Antibody Fv variants against NADP-dependent isocitrate dehydrogenase

The target is NADP-dependent isocitrate dehydrogenase from Gammaproteobacteria.

Target sequence, whose residues take no prefix: LALGASLEDLAIKTRDAKIKVLADTLSQANKDFLDNDKSPRRKVGELDPRGSHFYLAYYWVKALAEQTGNAELNAKFEPIYIELKANKDKIVKELNDA

Starting Fv, numbered sequentially along its heavy (H:) and light (L:) chains: VH: QVQLQESGPGLVKPSETLSLTCTVSGFTDDFQNFHWVRQAPGKGLEWLGVINSRGYTRYNTPFTSRLTISVDTSKNQFSLKLSSVTAADTAVYYCARRDPGQNYHWGQGTLVTVSS VL: EIVLTQSPDFQSVTPKEKVTITCRASQSVENFLHWYQQKPDQSPKLLIKHANQLMSGIPSRFSGSGSGTDFTLTINSLEAEDAATYYCQQVLSNPYTFGQGTKLEIK

The two are predicted to dock like this:
């Protein structure tokens, strides 16, 4: 949340379209995170804070790969998204087990 | 191999809405981008806009009030609606798909004439 | 918005000659620039992506160079079938604008 507000403010002050894309995609990632209920839980066997942080990063990478405003960011994040998507369940399990 | 095919009426009356559909064979990725480009007779290529599979759009500035691009992933289609057309909107309209790695695949184009 | 300016607008060329077409961007597009060939009544055909990467199936007489704001498409020994209109497109950021085109004709 604080990072998103800082990126949006920086985008306005610099008029940098790339920073605006970063801010917009983080906003979309926060929405996806909340819509999919990935906040950490206190009960044993449920998603813990480390798994929740993974999901926020995952949704931000997804948003950066999908966005239509900057192809440089697409090129950087598309292969990362593919790898994270393929390994999502394994990564979350390993984080929860540690 | 990816193929794209534009379809829709070839003749549209002034002040009405131009409506086109692009059918994409080989639709395979959720993060591809889908573009509309047009070319007035004897003129250059003009980028109109883009949509992704989640429906997020960007439009070229002159068209922001008249242009709507939409996607129906269940039908492997994306569409263009351009409202309040005039003779200046007469063009060949192309659809295109951008794949990862910035590979663009183009349809054959369809001529739309705006005339009474 | 990034404006692309091509030079020349038109060129009449003798076969076997070297042809150079330039594209200048109003601000840096890094290497996110594509070159297209369009023959009459055909859709554009991608020749070169990312300034200098020749697409599969495109003859090796075509090459591209440049980065940032200044780009060049070169045809090293023009063939008759190369008569067409050539466009650059920046693919860095929306709006993903095209240059105005360069028409090549065979003399």

All structures and binding effects here are model predictions, so experiments might show something different.

1. What is the expected effect of changing L:Ser93 to Thr in CDR-L3, where the serine only grazes target Gly69 and Asn70? Binding probably improves. The threonine hydrogen-bonds to the backbone of Gly69, perhaps because its branched side chain holds the hydroxyl in a useful orientation. This mutant becomes the incumbent, the best design so far and the base for what follows.

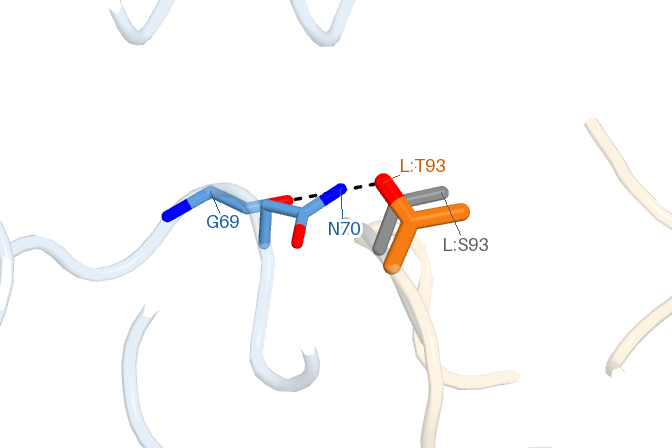
L:Ser93 to Thr, with the old side chain in gray, the new one in orange, and target Gly69 and Asn70 in blue. Dashes in these pictures mark polar contacts in a single prediction; the discussion ignores those that don't recur across predictions.

2. Could L:Leu92 to Ser, at a CDR-L3 residue whose backbone hydrogen-bonds to that of target Ala71, cost the binder some grip? Yes, the predicted grip loosens sharply. The mutant cannot be reliably placed on the target. Although the bond involves only main-chain atoms, leucine's shape may help position the loop that makes it.

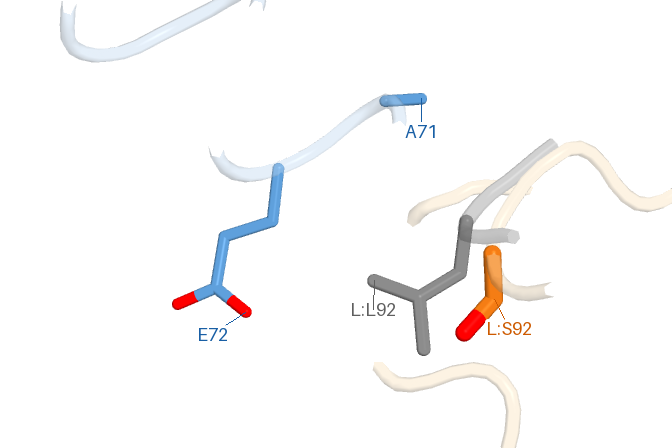
L:Leu92 to Ser beside target Ala71 and Glu72.

3. H:Phe31 in CDR-H1 rests against target Ala65, Glu78, Tyr81 and Ile82, H:Ile51 in CDR-H2 brushes Thr68, and L:Phe32 in CDR-L1 covers Ala71, Glu72 and Ala75. Do H:Phe31 to Glu, H:Ile51 to His and L:Phe32 to Trp together give better affinity than the incumbent has? No, predicted affinity is far poorer. No dependable binding mode emerges. A carboxylate near Glu78 could be repelled and tryptophan could crowd the helix, but the three effects cannot be separated.

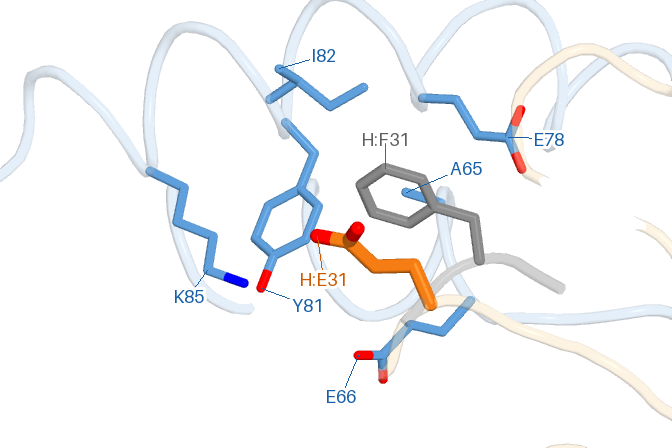
H:Phe31 to Glu among target Ala65, Glu66, Glu78, Tyr81, Ile82 and Lys85.

4. What should be expected from L:Leu92 to Trp, at the backbone link to target Ala71? Binding is probably much diminished. The model finds no convincing arrangement of the complex, possibly because the bulky indole does not fit where leucine sits.

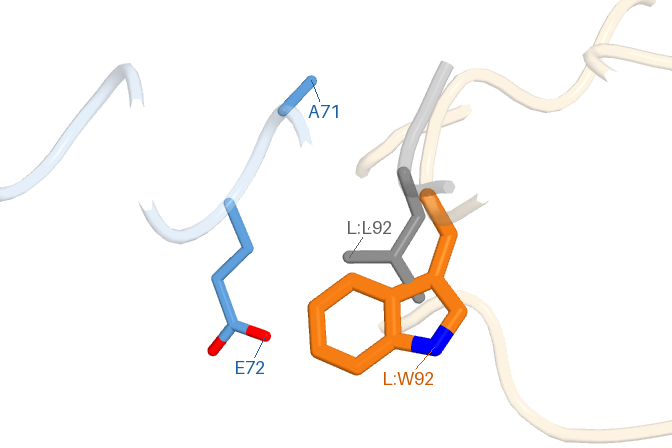
L:Leu92 to Trp, laid onto the incumbent's pose, near target Ala71 and Glu72.

5. Could L:Phe32 to Leu, which removes the ring lying against target Ala71, Glu72 and Ala75, weaken the binder's hold? Yes, the modelled hold weakens greatly. The new contacts are uncertain. Leucine is still hydrophobic, so the loss suggests that this patch of helix suits the broad, flat face of a ring.

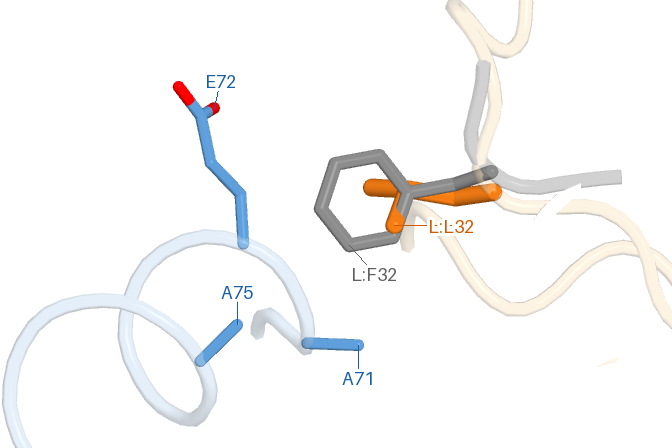
L:Phe32 to Leu facing target Ala71, Glu72 and Ala75.

6. Does H:Gln102 to Arg, at a CDR-H3 position in faint contact with target Ala71 and Ala75, improve on the incumbent's affinity? No, computed affinity is much poorer. There is no trustworthy bound structure to explain why, though two alanines would offer little to a long, charged side chain.

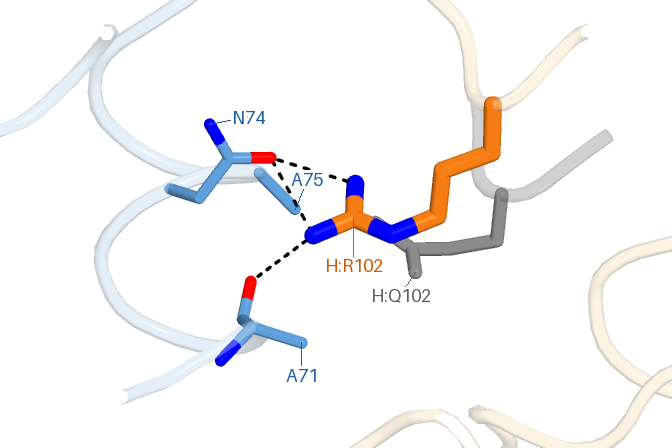
H:Gln102 to Arg near target Ala71, Asn74 and Ala75.

7. What is the expected outcome of H:Pro100 to Ala in CDR-H3, where proline just reaches target Glu78? Binding is probably unchanged. Alanine makes the same marginal contact, which suggests that proline's rigid ring is not needed in this design. The incumbent keeps its proline.

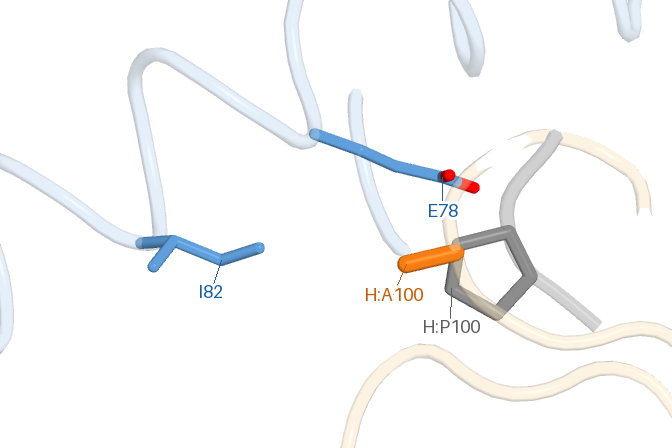
H:Pro100 to Ala beside target Glu78 and Ile82.

8. Could L:Leu92 to Tyr, where the main chain pairs with target Ala71, cost some grip? Yes, the predicted grip is far looser. The mutant settles into no clear position. A rigid phenol ring may be a poor substitute for leucine's compact, branched shape.

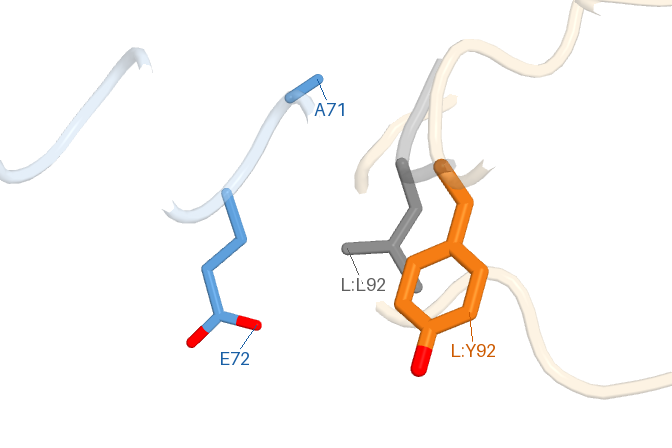
L:Leu92 to Tyr next to target Ala71 and Glu72.

9. Does L:Leu92 to Met, at that same bond to target Ala71, give better affinity than the incumbent has? No, predicted affinity is poorer, though the drop is smaller than with serine, tryptophan or tyrosine. The bound geometry is again unreliable. Methionine is nonpolar and close to leucine in size, which may let it fill part of the role.

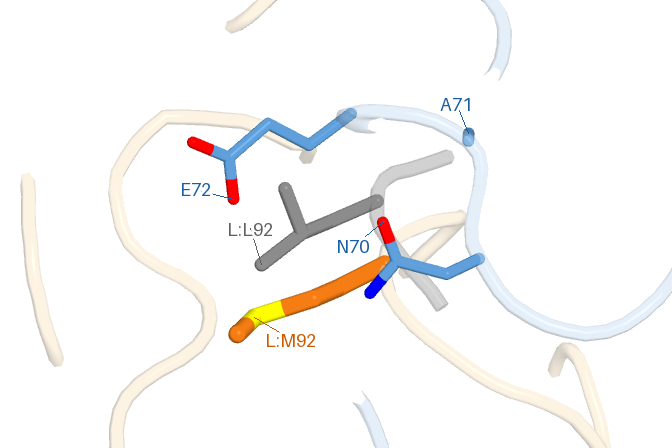
L:Leu92 to Met with target Asn70, Ala71 and Glu72.

10. How is binding expected to respond to L:Leu92 to Phe, again at the backbone partner of target Ala71? It probably falls steeply. No credible complex results. Hydrophobicity alone seems insufficient, and the likelier requirement is leucine's particular size and branching. L:Leu92 stays.

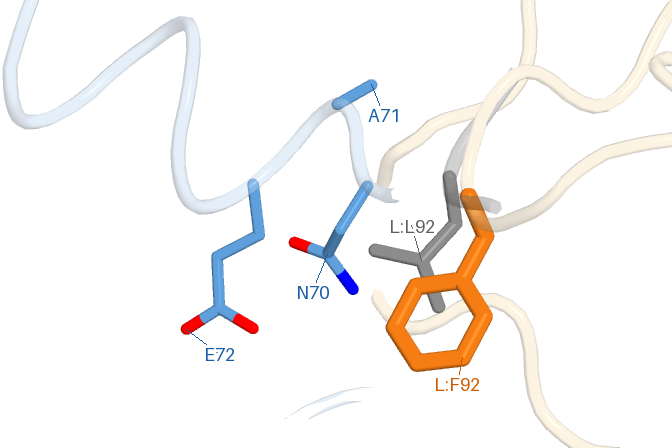
L:Leu92 to Phe alongside target Asn70, Ala71 and Glu72.

11. H:Asp30 in CDR-H1 hydrogen-bonds to target Tyr81 and forms a salt bridge with Lys85, while lying near the like charge of Glu66. H:Asn52 in CDR-H2 bonds to the Glu66 backbone and touches Thr68, and H:Arg98 in CDR-H3 bonds to Asn74 and pairs with Glu78. Could H:Asp30 to Glu, H:Asn52 to Leu and H:Arg98 to Phe together loosen the grip? Yes, the modelled grip loosens severely. The mutant's placement is unresolved. Leucine and phenylalanine side chains cannot make the old polar bonds, a plausible cause, although no single replacement can be blamed.

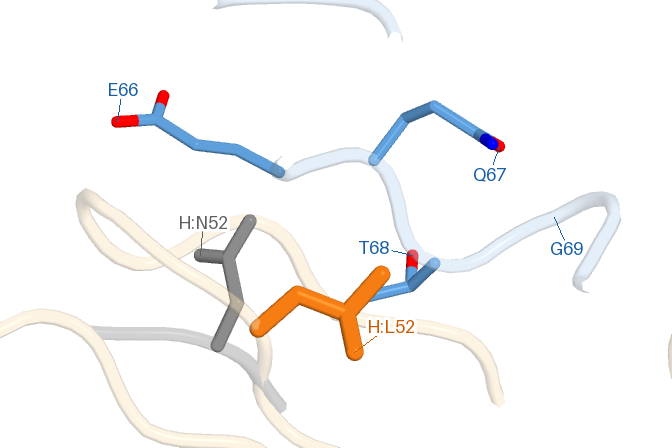
H:Asn52 to Leu, laid onto the incumbent's pose, near target Glu66, Gln67, Thr68 and Gly69.

12. Does H:Asn33 to His, at a CDR-H1 residue that only skims target Glu66, Gln67, Thr68 and Asn74, raise affinity above the incumbent's? Yes, predicted affinity is better. Histidine hydrogen-bonds to the backbones of Glu66 and Gln67 and leans on Thr68, so its larger polar ring probably spans a gap that asparagine leaves open. Elsewhere, H:Arg58 gains a salt bridge with target Asp24, and L:Phe32 loses its contact with Ala75. This mutant is the new incumbent.

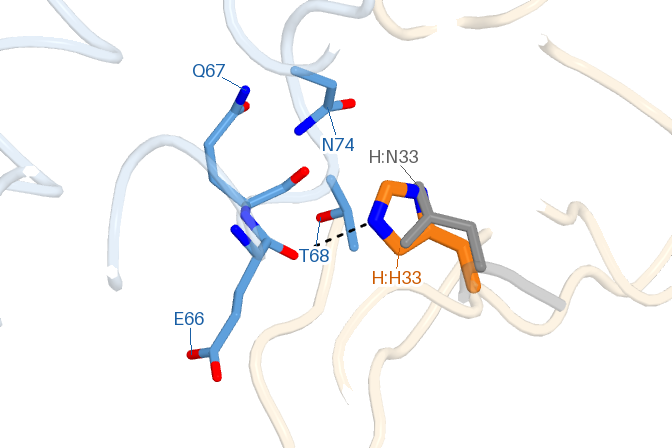
H:Asn33 to His among target Glu66, Gln67, Thr68 and Asn74.

13. What is the expected result of H:Tyr56 to Phe in CDR-H2, where tyrosine lightly contacts target Thr68? Binding probably stays about the same. Phenylalanine lies against target Gln28, and H:Arg54 adds packing against Glu66, without a clear net benefit. The hydroxyl appears dispensable, but the replacement is not carried forward.

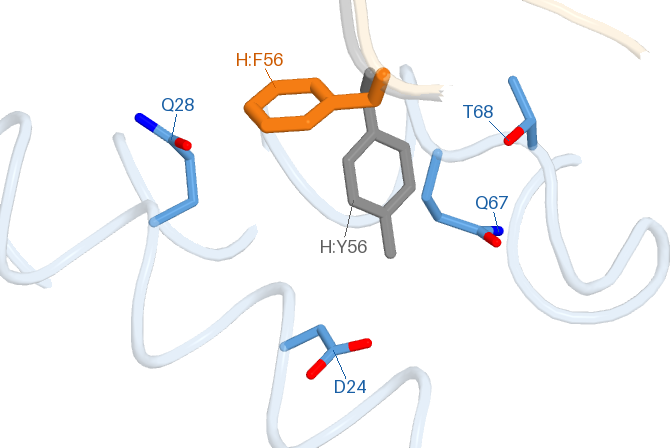
H:Tyr56 to Phe with target Asp24, Gln28, Gln67 and Thr68.

14. In CDR-H2, H:Val50 sits against target Thr68, while H:Arg54 touches Gln28 and forms salt bridges with Asp32 and Glu66, close to the like-charged Lys62. L:Tyr96 in CDR-L3 hydrogen-bonds to the Thr68 backbone. Could H:Val50 to Gln, H:Arg54 to Glu and L:Tyr96 to Thr cost the binder some of its hold? Yes, the predicted hold is far weaker. The model cannot place this mutant with any assurance. Reversing a charge beside two target carboxylates probably hurts, but either change around Thr68 could also be responsible.

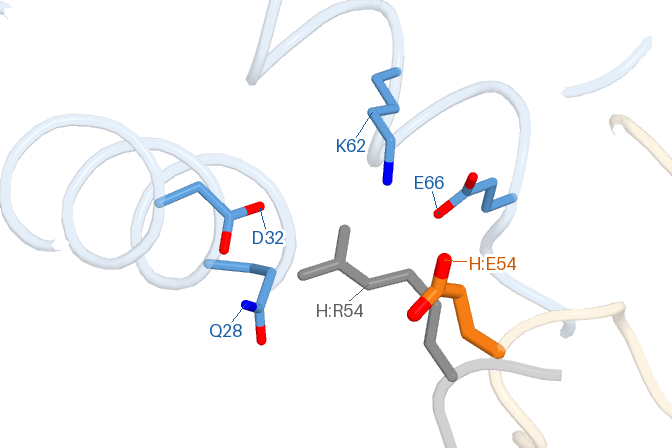
H:Arg54 to Glu near target Gln28, Asp32, Lys62 and Glu66.

15. H:Tyr56 grazes target Thr68, its CDR-H2 neighbor H:Arg58 rests on Thr68 and pairs with Asp24, and L:Thr93 bonds to the Gly69 backbone. Do H:Tyr56 to Asp, H:Arg58 to Phe and L:Thr93 to Gly together give better affinity than the incumbent has? Yes, computed affinity is better. The binder shifts on the target. H:Phe58 lies against Thr68, H:Asp56 hardly reaches it, and L:Gly93 only brushes Ala71.

In CDR-H1, H:Asp29 gains a salt bridge with target Lys85, and H:Asp30 bonds to and presses against Tyr81 while leaving the vicinity of Glu66. H:Phe31 gives up Glu78 and Ile82. The new seating may outweigh the lost bonds to Asp24 and Gly69, though no one replacement can take the credit. All three pass into the new incumbent.

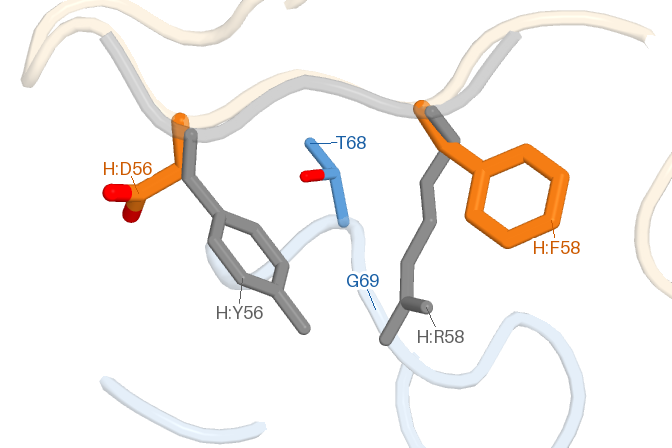
H:Arg58 to Phe and H:Tyr56 to Asp near target Thr68 and Gly69, with the old binder laid onto the new pose.

16. H:Asp30 now bonds to target Tyr81 and Lys85, H:His33 bonds to the Glu66 backbone, and H:Arg54 touches Gln28 and pairs with Asp32 and Glu66. What is expected from combining H:Asp30 to Lys, H:His33 to Phe and H:Arg54 to Asn? Binding is probably greatly diminished. The lysine finds no lasting contact, the phenylalanine meets Glu66 and Thr68 without a hydrogen bond, and the asparagine scarcely reaches Glu66. H:Phe31 also loses contact with target Lys62. The missing salt bridges and hydrogen bonds likely explain the decline, in unknown shares.

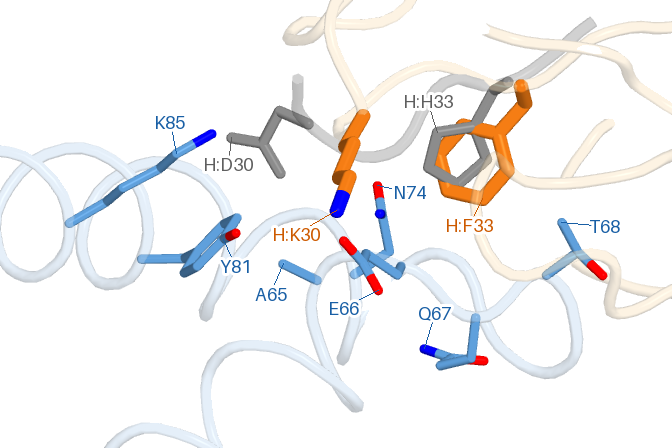
H:His33 to Phe and H:Asp30 to Lys, with target residues including Glu66, Thr68, Tyr81 and Lys85.

17. Could H:Phe31 to Gln, replacing a ring that lies against target Lys62, Ala65, Glu66 and Tyr81, cost some grip? No, the predicted grip stays about as before. Glutamine keeps Ala65 and Tyr81. Other residues lose some packing against Glu66 and Tyr81, and H:Asp30 again nears Glu66, but H:His33 and H:Asp56 gain contacts with Thr68. These changes may roughly cancel, and the incumbent stands.

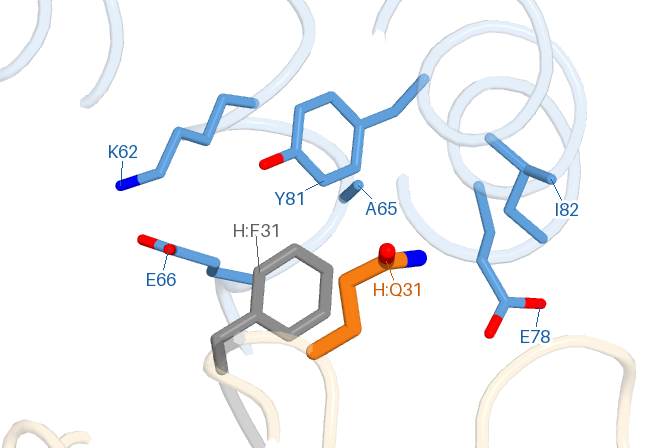
H:Phe31 to Gln among target Lys62, Ala65, Glu66, Glu78, Tyr81 and Ile82.

18. Does H:Phe31 to Tyr, on that same patch of target Lys62, Ala65, Glu66 and Tyr81, improve on the incumbent's affinity? No, modelled affinity is about equal. Tyrosine preserves the packing and hydrogen-bonds to target Glu78, while H:Asp56 gains a backbone hydrogen bond with Thr68. The new bonds may only repay the cost of taking polar groups out of water. Phenylalanine is retained.

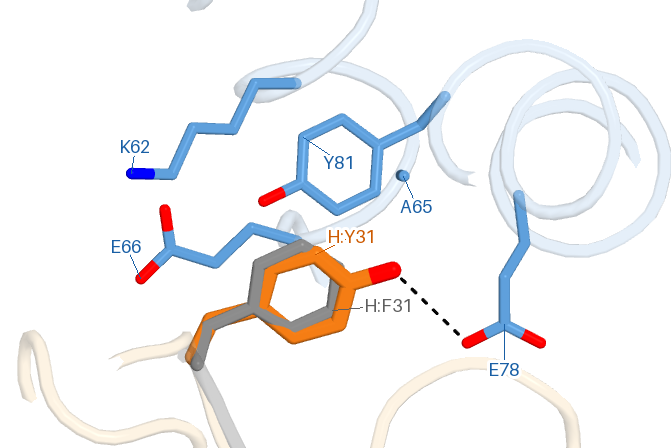
H:Phe31 to Tyr among target Lys62, Ala65, Glu66, Glu78 and Tyr81.

The best design overall is mutant 15, which is predicted to bind far better than the start, with moderate confidence in its modelled interface. Its net replacements are H:Asn33 to His, H:Tyr56 to Asp, H:Arg58 to Phe and L:Ser93 to Gly.

Its sequence: VH: QVQLQESGPGLVKPSETLSLTCTVSGFTDDFQHFHWVRQAPGKGLEWLGVINSRGDTFYNTPFTSRLTISVDTSKNQFSLKLSSVTAADTAVYYCARRDPGQNYHWGQGTLVTVSS VL: EIVLTQSPDFQSVTPKEKVTITCRASQSVENFLHWYQQKPDQSPKLLIKHANQLMSGIPSRFSGSGSGTDFTLTINSLEAEDAATYYCQQVLGNPYTFGQGTKLEIK

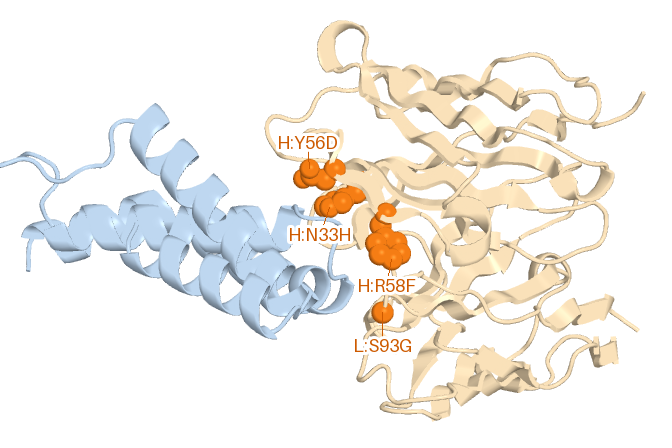
The whole final complex, with the target in pale blue, the binder in pale orange and the side chains that differ from the start as orange spheres.

What does this target want from a binder? The predictions favor one that surrounds the loop from Gln67 to Asn70 and matches the charges on the flanking helices. Around Glu66 and Thr68, that means hydrogen bonds to the target backbone from H:His33, H:Asn52 and L:Asn94, with nonpolar cover from H:Val50 and H:Phe58. On the helices, it means acidic H:Asp29 and H:Asp30 facing Lys85, basic H:Arg54 facing Asp32 and Glu66, and H:Arg98 facing Asn74 and Glu78. Of these, only H:His33 is supported by a single replacement, and the rest are inferred from modelled contacts and combined mutants.

Along the helix that begins at Ala71, the predictions favor keeping the branched L:Leu92 and the aromatic L:Phe32. They leave more freedom at H:Phe31, which accepts glutamine or tyrosine, and, in earlier incumbents, at H:Tyr56 and H:Pro100. They disfavor serine, methionine or an aromatic ring in place of L:Leu92, leucine in place of L:Phe32, arginine in place of H:Gln102, and combinations that remove or reverse the charges paired with target Asp32, Glu66, Glu78 and Lys85.